Interviewer: What is the target, and where does the antibody sit on it?

Designer: It is tRNA-(Guanine-N1)-methyltransferase from Yersiniaceae, possibly just one domain of it. The binder, an antibody Fv, covers a loop and the neighbouring helical surface. All structures and outcomes here are computed, and none is backed by experiment.

Interviewer: The target sequence is: MKIQHDAICAELRSWAAETKQEIVAAEVAQAYFDLGGGDIPFTPNVNEQATYNNKQRLFRWIDSDTEKAREKVSELVPAILRALPAERRARLENPNSVNYLAAQALRDFSLAMSAVLLGCSDMSQKLIKATEAIHALIPVTQQLIA

The starting design is: VH: EVQLQQSGPELVQPGASVKISCKTSGYNFTSYIIHWVKQSHGKSLEWIGGIDPDNGKTSYKQSFKDKATLTVDKSSSTAYMELNSLTSEDSAVYYCATDEFLYWGQGTLVTVSA VL: DILLTQSPAILSVSPGERVSFSCRASQSVYNALHWFQQRINGSPRLLIEYAKELGSGIPSRFSGSGSGTDFTLTINSVESEDIADYYCQQLFSKSMTFGSGTKLEIK

Backbone model:
């Protein structure tokens, strides 16, 4: 199963909103080292400053749209999945999850608004795609409420 | 592009106070701590402290706790450092820097003379 | 406070030579060590973050290695624009510290 970058980032942001960025980063960094570590520049969570530094690095990569940052997040996917609470991990591993579809709708909407503001020749096509992505969410949100 | 623009040089008398500004641009001001660093002439760099612009929380090196006061103004995306009770030992170039010291201001020379 | 000892205090080399800067910490800082360049009358410029990560826009002739207490900054082939002071900094503790610096001179 291929998990989209935007879905990973949205789930981490949602988890941080319910808790704190420090908790999320500490869990991801710990999972990273439990899996044997690698080239990701985390420091073990041995003091408050190390935990803070790991938080700053993780959320800097999540908030960046550079290829270097996306590569860091991609390398972290196994650690992120291990660290996530089971419900959040299950949502990511299901391509019809509300978080996955919401992330796609948000991206498509942002691309459409940018195209409209810039007057791009494909703006109608992007608006249609954004509308279709939003419509795909409705059945999934109704299942969560029911 | 991230930029940190500091206020100009200060010439002050012993016992006075000075307030240095650090205006930031090119990123979300409240997202990252702003650090302040002292460099005396011909010497290495010394960390003074940092401030979280989102909530105003500060941390200081112990030797600067009674010397420096860090504040922020969110509306102007500007950080400030006030140095009090100045002596000749406070004469230095003072820098502001972003979190993890990725970007630095141009420095502010403070000269304390009788 | 964690003491960072840089050696030597001065390096004098010819253009094109390989040069290495040493930084030793008084206790382990794991990988939480940055390297900076400061040219005369300039602000510090980040070269290497977290021991090994090349900073944005930094030429590939710069590299970093080490972990724990012993760290090295290397310039593969020194250029005249590399004349500067070089500092290490630890970010492992809240009381962050810098090394005393190494001055690079070109013959």
């Amino acid at each position: 199963m291929k998990i989209q970058h935007d879905a990973i980032c949205a789930e981490l942001r949602s988890w941080a909103a319910e808790t704190k960025q420090e908790i999320v980063a500490a869990e991801v960094a710990q999972a990273y080292f439990d899996l044997g570590g690698g080239d990701i520049p985390f420091t073990p969570n041995v003091n408050e400053q190390a935990t803070y530094n790991n938080k700053q690095r993780l959320f800097r990569w999540i908030d960046s749209d550079t290829e270097k940052a996306r590569e860091k997040v991609s390398e972290l996917v196994p650690a992120i999945l291990r660290a996530l609470p089971a419900e959040r991990r299950a949502r990511l591993e299901n391509p019809n999850s509300v978080n996955y579809l919401a992330a796609q709708a948000l991206r498509d909407f942002s691309l459409a608004m940018s195209a409209v503001l810039l007057g791009c020749s494909d703006m109608s096509q992007k608006l249609i795609k954004a509308t279709e992505a939003i419509h795909a969410l409705i059945p999934v949100t109704q299942q969560l409420i029911a | 592009e991230v930029q940190l623009q500091q206020s100009g040089p200060e010439l002050v008398q012993p016992g006075a106070s000075v307030k240095i500004s650090c205006k930031t641009s090119g990123y979300n001001f409240t997202s990252y701590i702003i650090h302040w660093v002292k460099q005396s002439h011909g010497k290495s760099l010394e960390w003074i402290g940092g401030i979280d612009p989102d909530n105003g929380k500060t941390s200081y090196k112990q030797s600067f706790k009674d010397k420096a006061t860090l504040t922020v103004d969110k509306s102007s995306s500007t950080a400030y450092m006030e140095l009090n009770s100045l002596t000749s030992e406070d004469s230095a170039v003072y820098y502001c820097a972003t979190d993890e010291f990725l970007y630095w201001g141009q420095g502010t020379l403070v000269t304390v003379s009788a | 406070d964690i003491l960072l000892t840089q050696s030597p205090a001065i390096l004098s080399v010819s253009p094109g030579e390989r040069v290495s800067f040493s930084c030793r910490a008084s206790q382990s800082v794991y990988n939480a060590l940055h390297w900076f360049q400061q040219r005369i009358n300039g602000s510090p410029r980040l070269l290497i973050e977290y021991a090994k990560e090349l900073g944005s826009g930094i030429p590939s002739r710069f590299s970093g290695s080490g972990s724990g207490t012993d760290f090295t900054l290397t310039i593969n082939s020194v250029e005249s624009e590399d004349i500067a002071d070089y500092y290490c900094q630890q970010l492992f503790s809240k009381s962050m510290t810098f090394g005393s610096g190494t001055k690079l001179e070109i013959k």

Designer: Numbering is sequential along each chain, not by an antibody scheme. I label the binder's residues heavy or light; the rest are the target's.

Interviewer: The first trial is heavy I33K/E100Q with light M96F. Heavy I33 in CDR-H1 rests on Y52, heavy E100 in CDR-H3 forms salt bridges with R57 and R60, and light M96 in CDR-L3 grazes Q49. Is the binder predicted to improve?

Designer: It appears so, and all three carry forward. Heavy K33 still lies against Y52, heavy Q100 hydrogen-bonds to N53 and leans on Q56, and light F96 settles against Q49. Light L54 loses a backbone hydrogen bond to K68. Closer packing may outweigh the lost bonds, though no single mutation can take the credit.

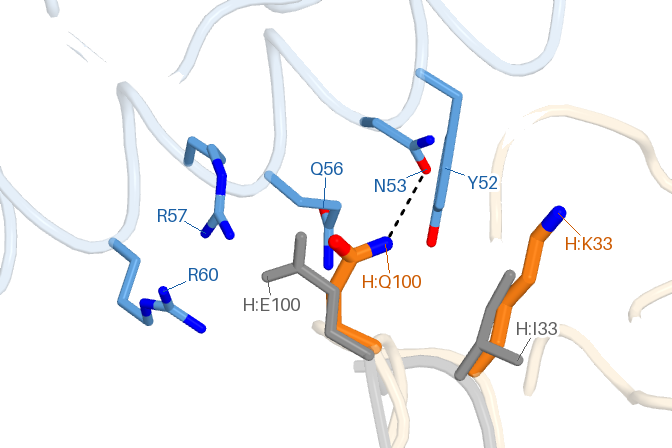
Heavy E100Q/I33K, with old side chains gray, new ones orange, and target Y52, N53, Q56, R57 and R60 blue. Throughout, dashed lines are the polar contacts of just the one model drawn; the text follows the consensus of the predictions, so the two can differ.

Interviewer: Next comes heavy Y32D with light N31I. Heavy Y32 only brushes Q56, while light N31 in CDR-L1 hydrogen-bonds to T43 and the F42 backbone. I'm curious whether the target is held more firmly than by the best design so far.

Designer: Yes, more firmly in the prediction, so both stay. Heavy D32 hydrogen-bonds to Q56, light I31 nestles against P41 and F42, and light K52 gains a salt bridge with D39. Proline and phenylalanine offer a nonpolar surface, which plausibly suits isoleucine.

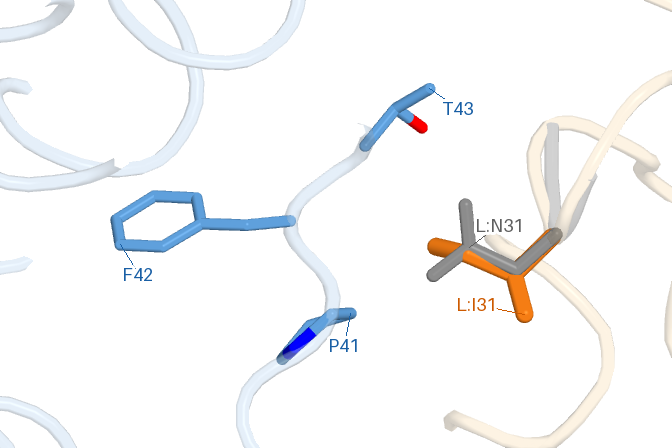
Light N31I beside target P41, F42 and T43.

Interviewer: Heavy G56D/K57E changes two CDR-H2 residues with no stable target contact. How's predicted binding affected?

Designer: It isn't, really, and neither is kept. The new acids also find no partner, so they probably lie too far away for their charge to matter.

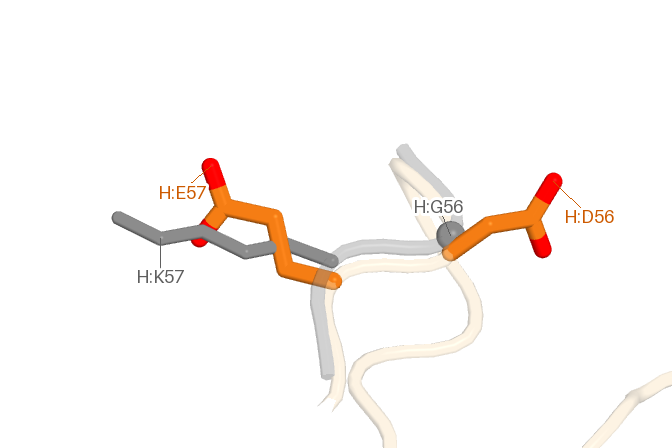
Heavy G56D/K57E, with no target residue near enough to draw.

Interviewer: Now heavy K33A/D99F with light F96Y. Both heavy residues lie against Y52, heavy D99 hydrogen-bonds to Y52 and Q56, and light F96 rests on Q49. Does this improve the binder?

Designer: It appears not; predicted binding worsens greatly, and the set is dropped. Heavy A33 hardly reaches Y52. Heavy F99 meets R60 through packing and a backbone hydrogen bond, while heavy L102 loses R60. Light Y96 and the light L91 backbone gain hydrogen bonds to Q49. Those gains may not repay the loosened hold on Y52 and Q56.

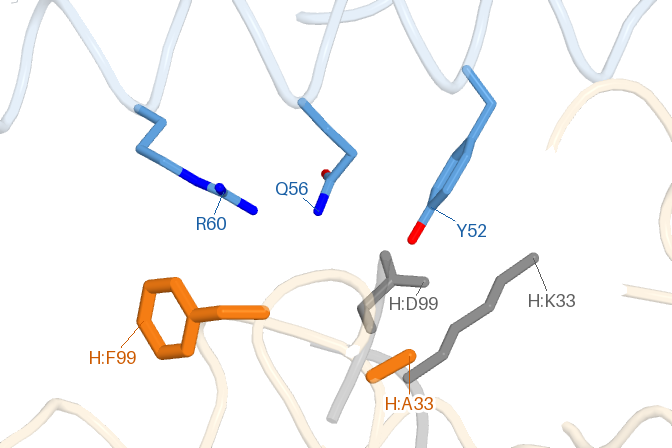
Heavy D99F/K33A with target Y52, Q56 and R60.

Interviewer: Take light E49A/K94S. Light E49, a framework residue, pairs with R57 and R60, and light K94 in CDR-L3 pairs with target E48. Is the target expected to be bound more firmly?

Designer: No, far less firmly, so neither stays. Light A49 has no lasting contact, and light S94 just skims Q49. The pose shifts, and packing on N53, Q56 and R60 is lost. I suspect the two arginines need an acidic partner, although this trial cannot separate the mutations.

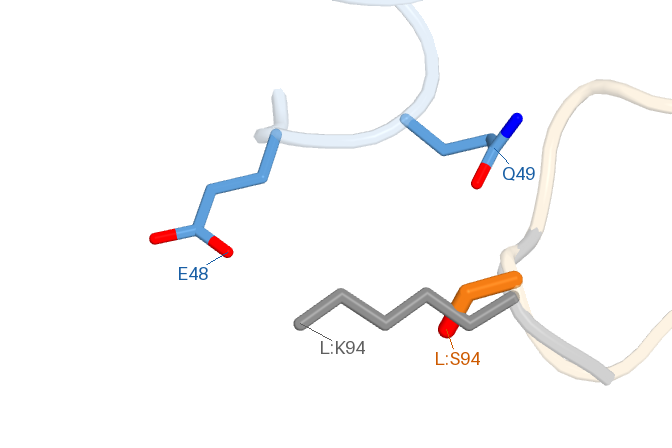
Light K94S near target E48 and Q49.

Interviewer: Light E53D/K94T changes that lysine again, along with a CDR-L2 glutamate that touches P41 and pairs with K72. How's binding affected?

Designer: Hardly at all in the prediction, and the best design so far stands. Light D53 keeps the K72 salt bridge, while light T94 gives up E48 and grazes Q49. The E48 bridge thus looks dispensable, which points to light E49A as the likelier cause of the previous loss.

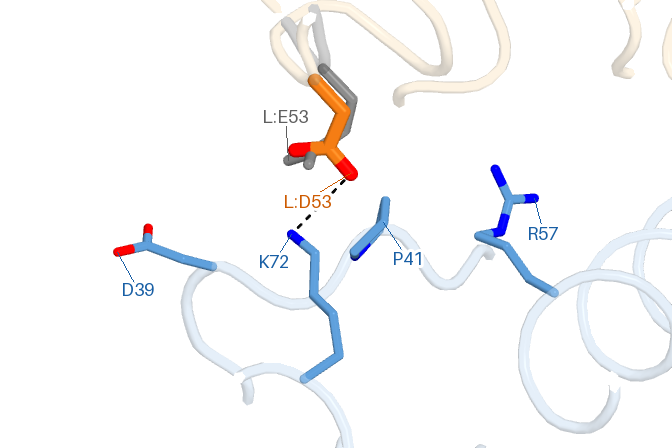
Light E53D with target D39, P41, R57 and K72.

Interviewer: In light Y30Q/K52L, the CDR-L1 tyrosine lies on T43 and P44, and the CDR-L2 lysine bridges to D39. Is the binder improved by replacing them?

Designer: It appears not; modelled binding is much weaker, and both are discarded. Light Q30 holds only T43, light L52 has no stable contact, and light F92 loses its packing against T43 and N47. The target loop may need the broad ring, the charge pair, or both.

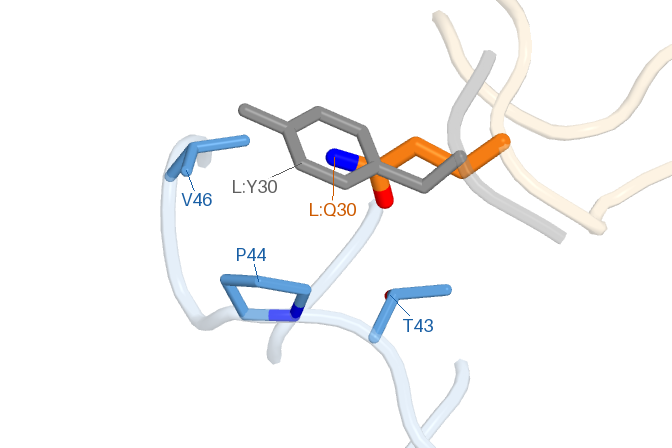
Light Y30Q beside target T43, P44 and V46.

Interviewer: Next is heavy D99L with light S95P. Heavy D99 hydrogen-bonds to Y52 and Q56, whereas light S95 has no regular partner on the target. I wonder whether this binds more firmly than the best design so far.

Designer: Yes, it is predicted to, and both carry forward. The heavy L99 backbone bonds to R60. Heavy D32 adds a hydrogen bond to Y52 and packs against Q56, and the heavy S31 backbone bonds to Q56. Heavy L102 lets go of R60, and light K94 of E48.

CDR-H1 seems to take over the old aspartate's job, which it does not do in the variant containing heavy D99F. Light P95 makes no steady contact but might stiffen its loop, so either mutation could contribute.

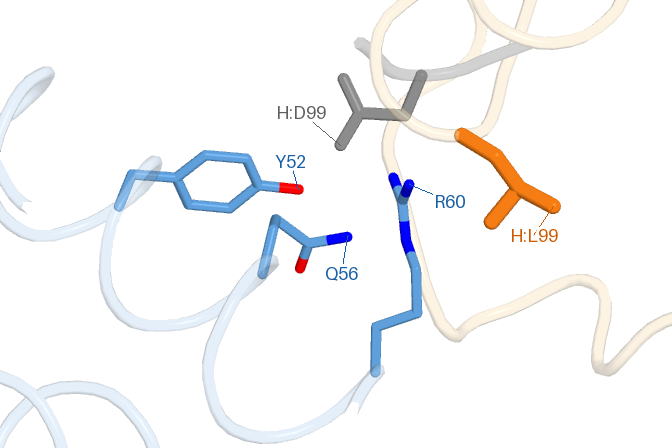
Heavy D99L with target Y52, Q56 and R60.

Interviewer: Consider heavy D32Y with light K94P. Heavy D32 now bonds to Y52 and Q56, and light K94 merely brushes Q49. How's predicted binding affected?

Designer: Negatively, so neither is kept. Heavy Y32 leans on Q56 without either hydrogen bond, and light P94 rests on Q49. Backbone bonds from heavy K33 to Y52 and heavy L99 to R60 also vanish. A compact hydrogen-bond acceptor probably fits heavy position 32 better than a bulky ring.

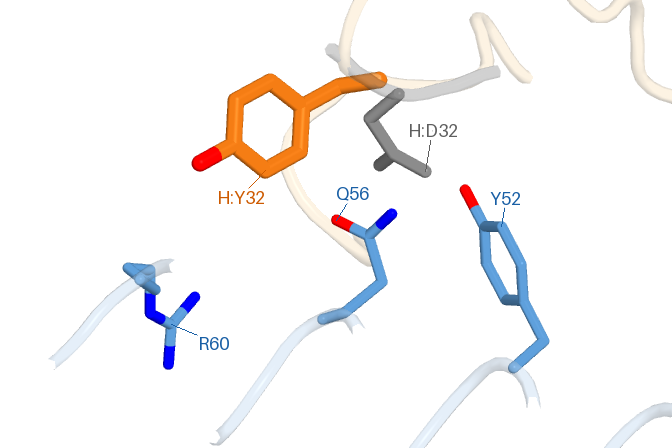
Heavy D32Y with target Y52, Q56 and R60.

Interviewer: Heavy I34V/G56D alters CDR-H1 and CDR-H2 residues that have no steady hold on the target. Is the binder improved?

Designer: It appears not; predicted binding is about the same, and the pair is set aside. Neither new residue engages the target. The heavy K33 backbone bond to Y52 disappears, suggesting it matters little.

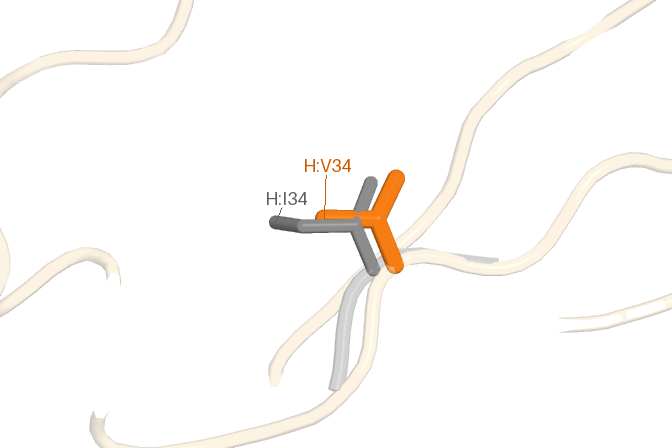
Heavy I34V, with no target residue near enough to draw.

Interviewer: Now light Y30N/F92R. Light Y30 covers T43, P44 and V46. Light F92 in CDR-L3 covers T43, V46 and N47, and its backbone bonds to N47. I'm curious whether the target ends up more firmly bound.

Designer: No, far less firmly by prediction, and both are rejected. No reliable pose emerges, so I cannot describe new contacts. Swapping two rings for polar side chains presumably removes the surface that the target loop rests on.

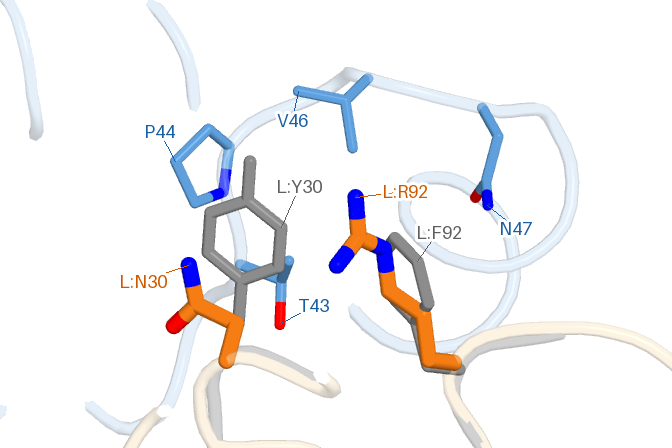
Light Y30N/F92R laid onto the earlier design's pose, with target T43, P44, V46 and N47.

Interviewer: In heavy S31L/G56D, the serine bonds to Q56 through its backbone, and the glycine has no stable contact. How's computed binding affected?

Designer: It isn't, really, so the best design so far remains. Heavy L31 keeps that bond, probably because it needs no particular side chain. Hydrogen bonds from heavy D32 to Q56 and the heavy K33 backbone to Y52 drop out at no evident cost, which the contacts don't explain.

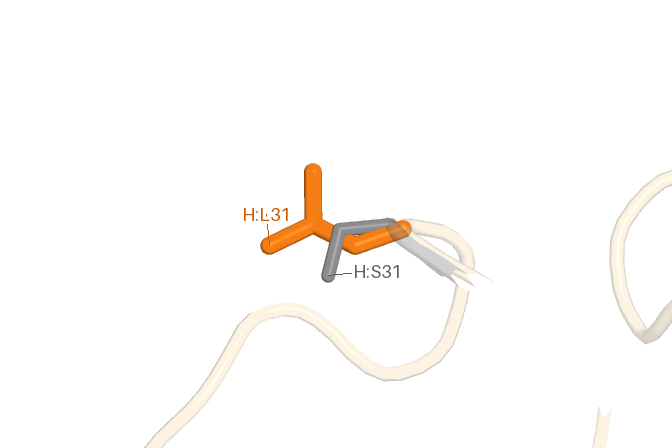
Heavy S31L, with no target residue near enough to draw.

Interviewer: Then light Y50H/L91F. Light Y50 in CDR-L2 sits against N53 and R57, and the light L91 backbone bonds to N53. Does the binder improve?

Designer: It appears not; predicted binding worsens, and neither stays. Light H50 keeps R57 but trades N53 for P41. Light F91 retains the backbone bond and adds packing against N53, while heavy L99 loses its bond to R60. Histidine may cover the helix less well, or phenylalanine may crowd it.

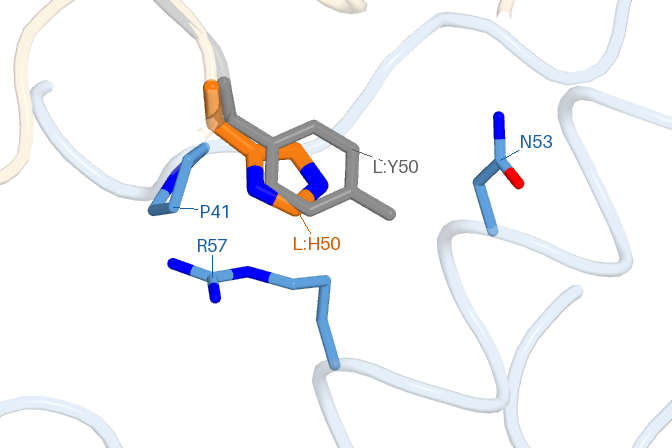
Light Y50H with target P41, N53 and R57.

Interviewer: Light Y50K/F92T replaces the ring on N53 and R57 and the ring on T43, V46 and N47. Does that leave the target more firmly bound?

Designer: No, it is expected to be far less firmly bound, and the pair is dropped. The pose is too uncertain for reading contacts. Lysine might repel R57, and threonine offers the loop much less surface.

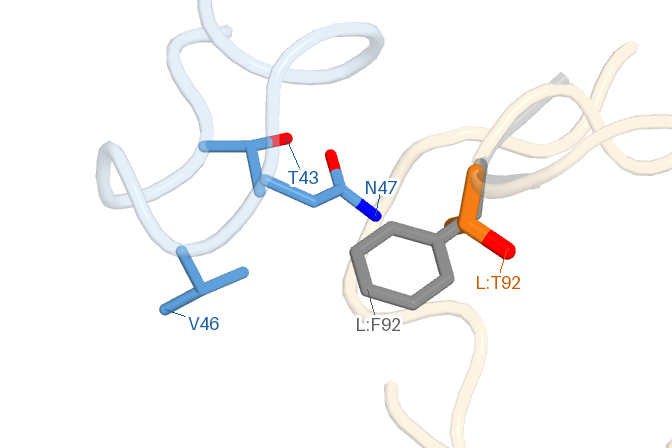
Light F92T laid onto the earlier design's pose, with target T43, V46 and N47.

Interviewer: Which design is best overall?

Designer: The one carrying heavy Y32D/I33K/D99L/E100Q and light N31I/S95P/M96F. It is predicted to bind far better than the start, with a confidently modelled interface. Its sequence is: VH: EVQLQQSGPELVQPGASVKISCKTSGYNFTSDKIHWVKQSHGKSLEWIGGIDPDNGKTSYKQSFKDKATLTVDKSSSTAYMELNSLTSEDSAVYYCATLQFLYWGQGTLVTVSA VL: DILLTQSPAILSVSPGERVSFSCRASQSVYIALHWFQQRINGSPRLLIEYAKELGSGIPSRFSGSGSGTDFTLTINSVESEDIADYYCQQLFSKPFTFGSGTKLEIK

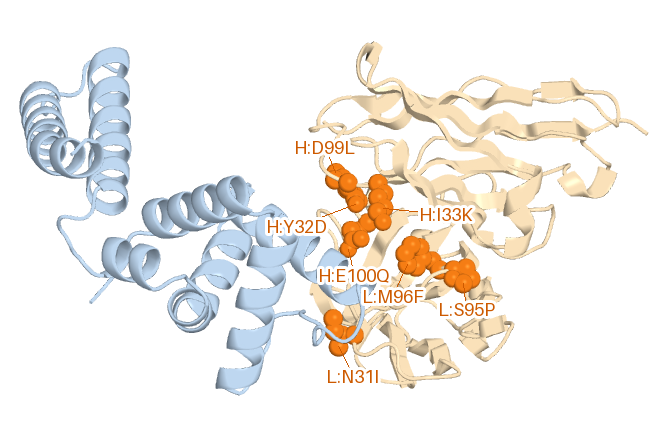
The whole final complex, target pale blue and binder pale orange, with side chains that differ from the start as orange spheres.

Interviewer: What does this target want from a binder?

Designer: Since mutations come in groups, each position's role is an inference. Against the loop from P41 to N47, the predictions favor aromatic light Y30 and light F92, with nonpolar light I31. They also favor the rings of light Y50 on N53 and R57 and light F96 on Q49. Complementary charges accompany these: light E49 for R57 and R60, light K52 for D39, and either acid at light 53 for K72.

Around Y52 and Q56, they favor small, polar heavy D32, long heavy K33 and neutral heavy Q100, with heavy L99 presenting its backbone to R60. The CDR-H2 mutations tried offer nothing, and the E48 bridge looks optional. The changes to avoid, by these predictions, are stripping the light chain's aromatic rings, leaving the arginines without an acid, and uncovering Y52.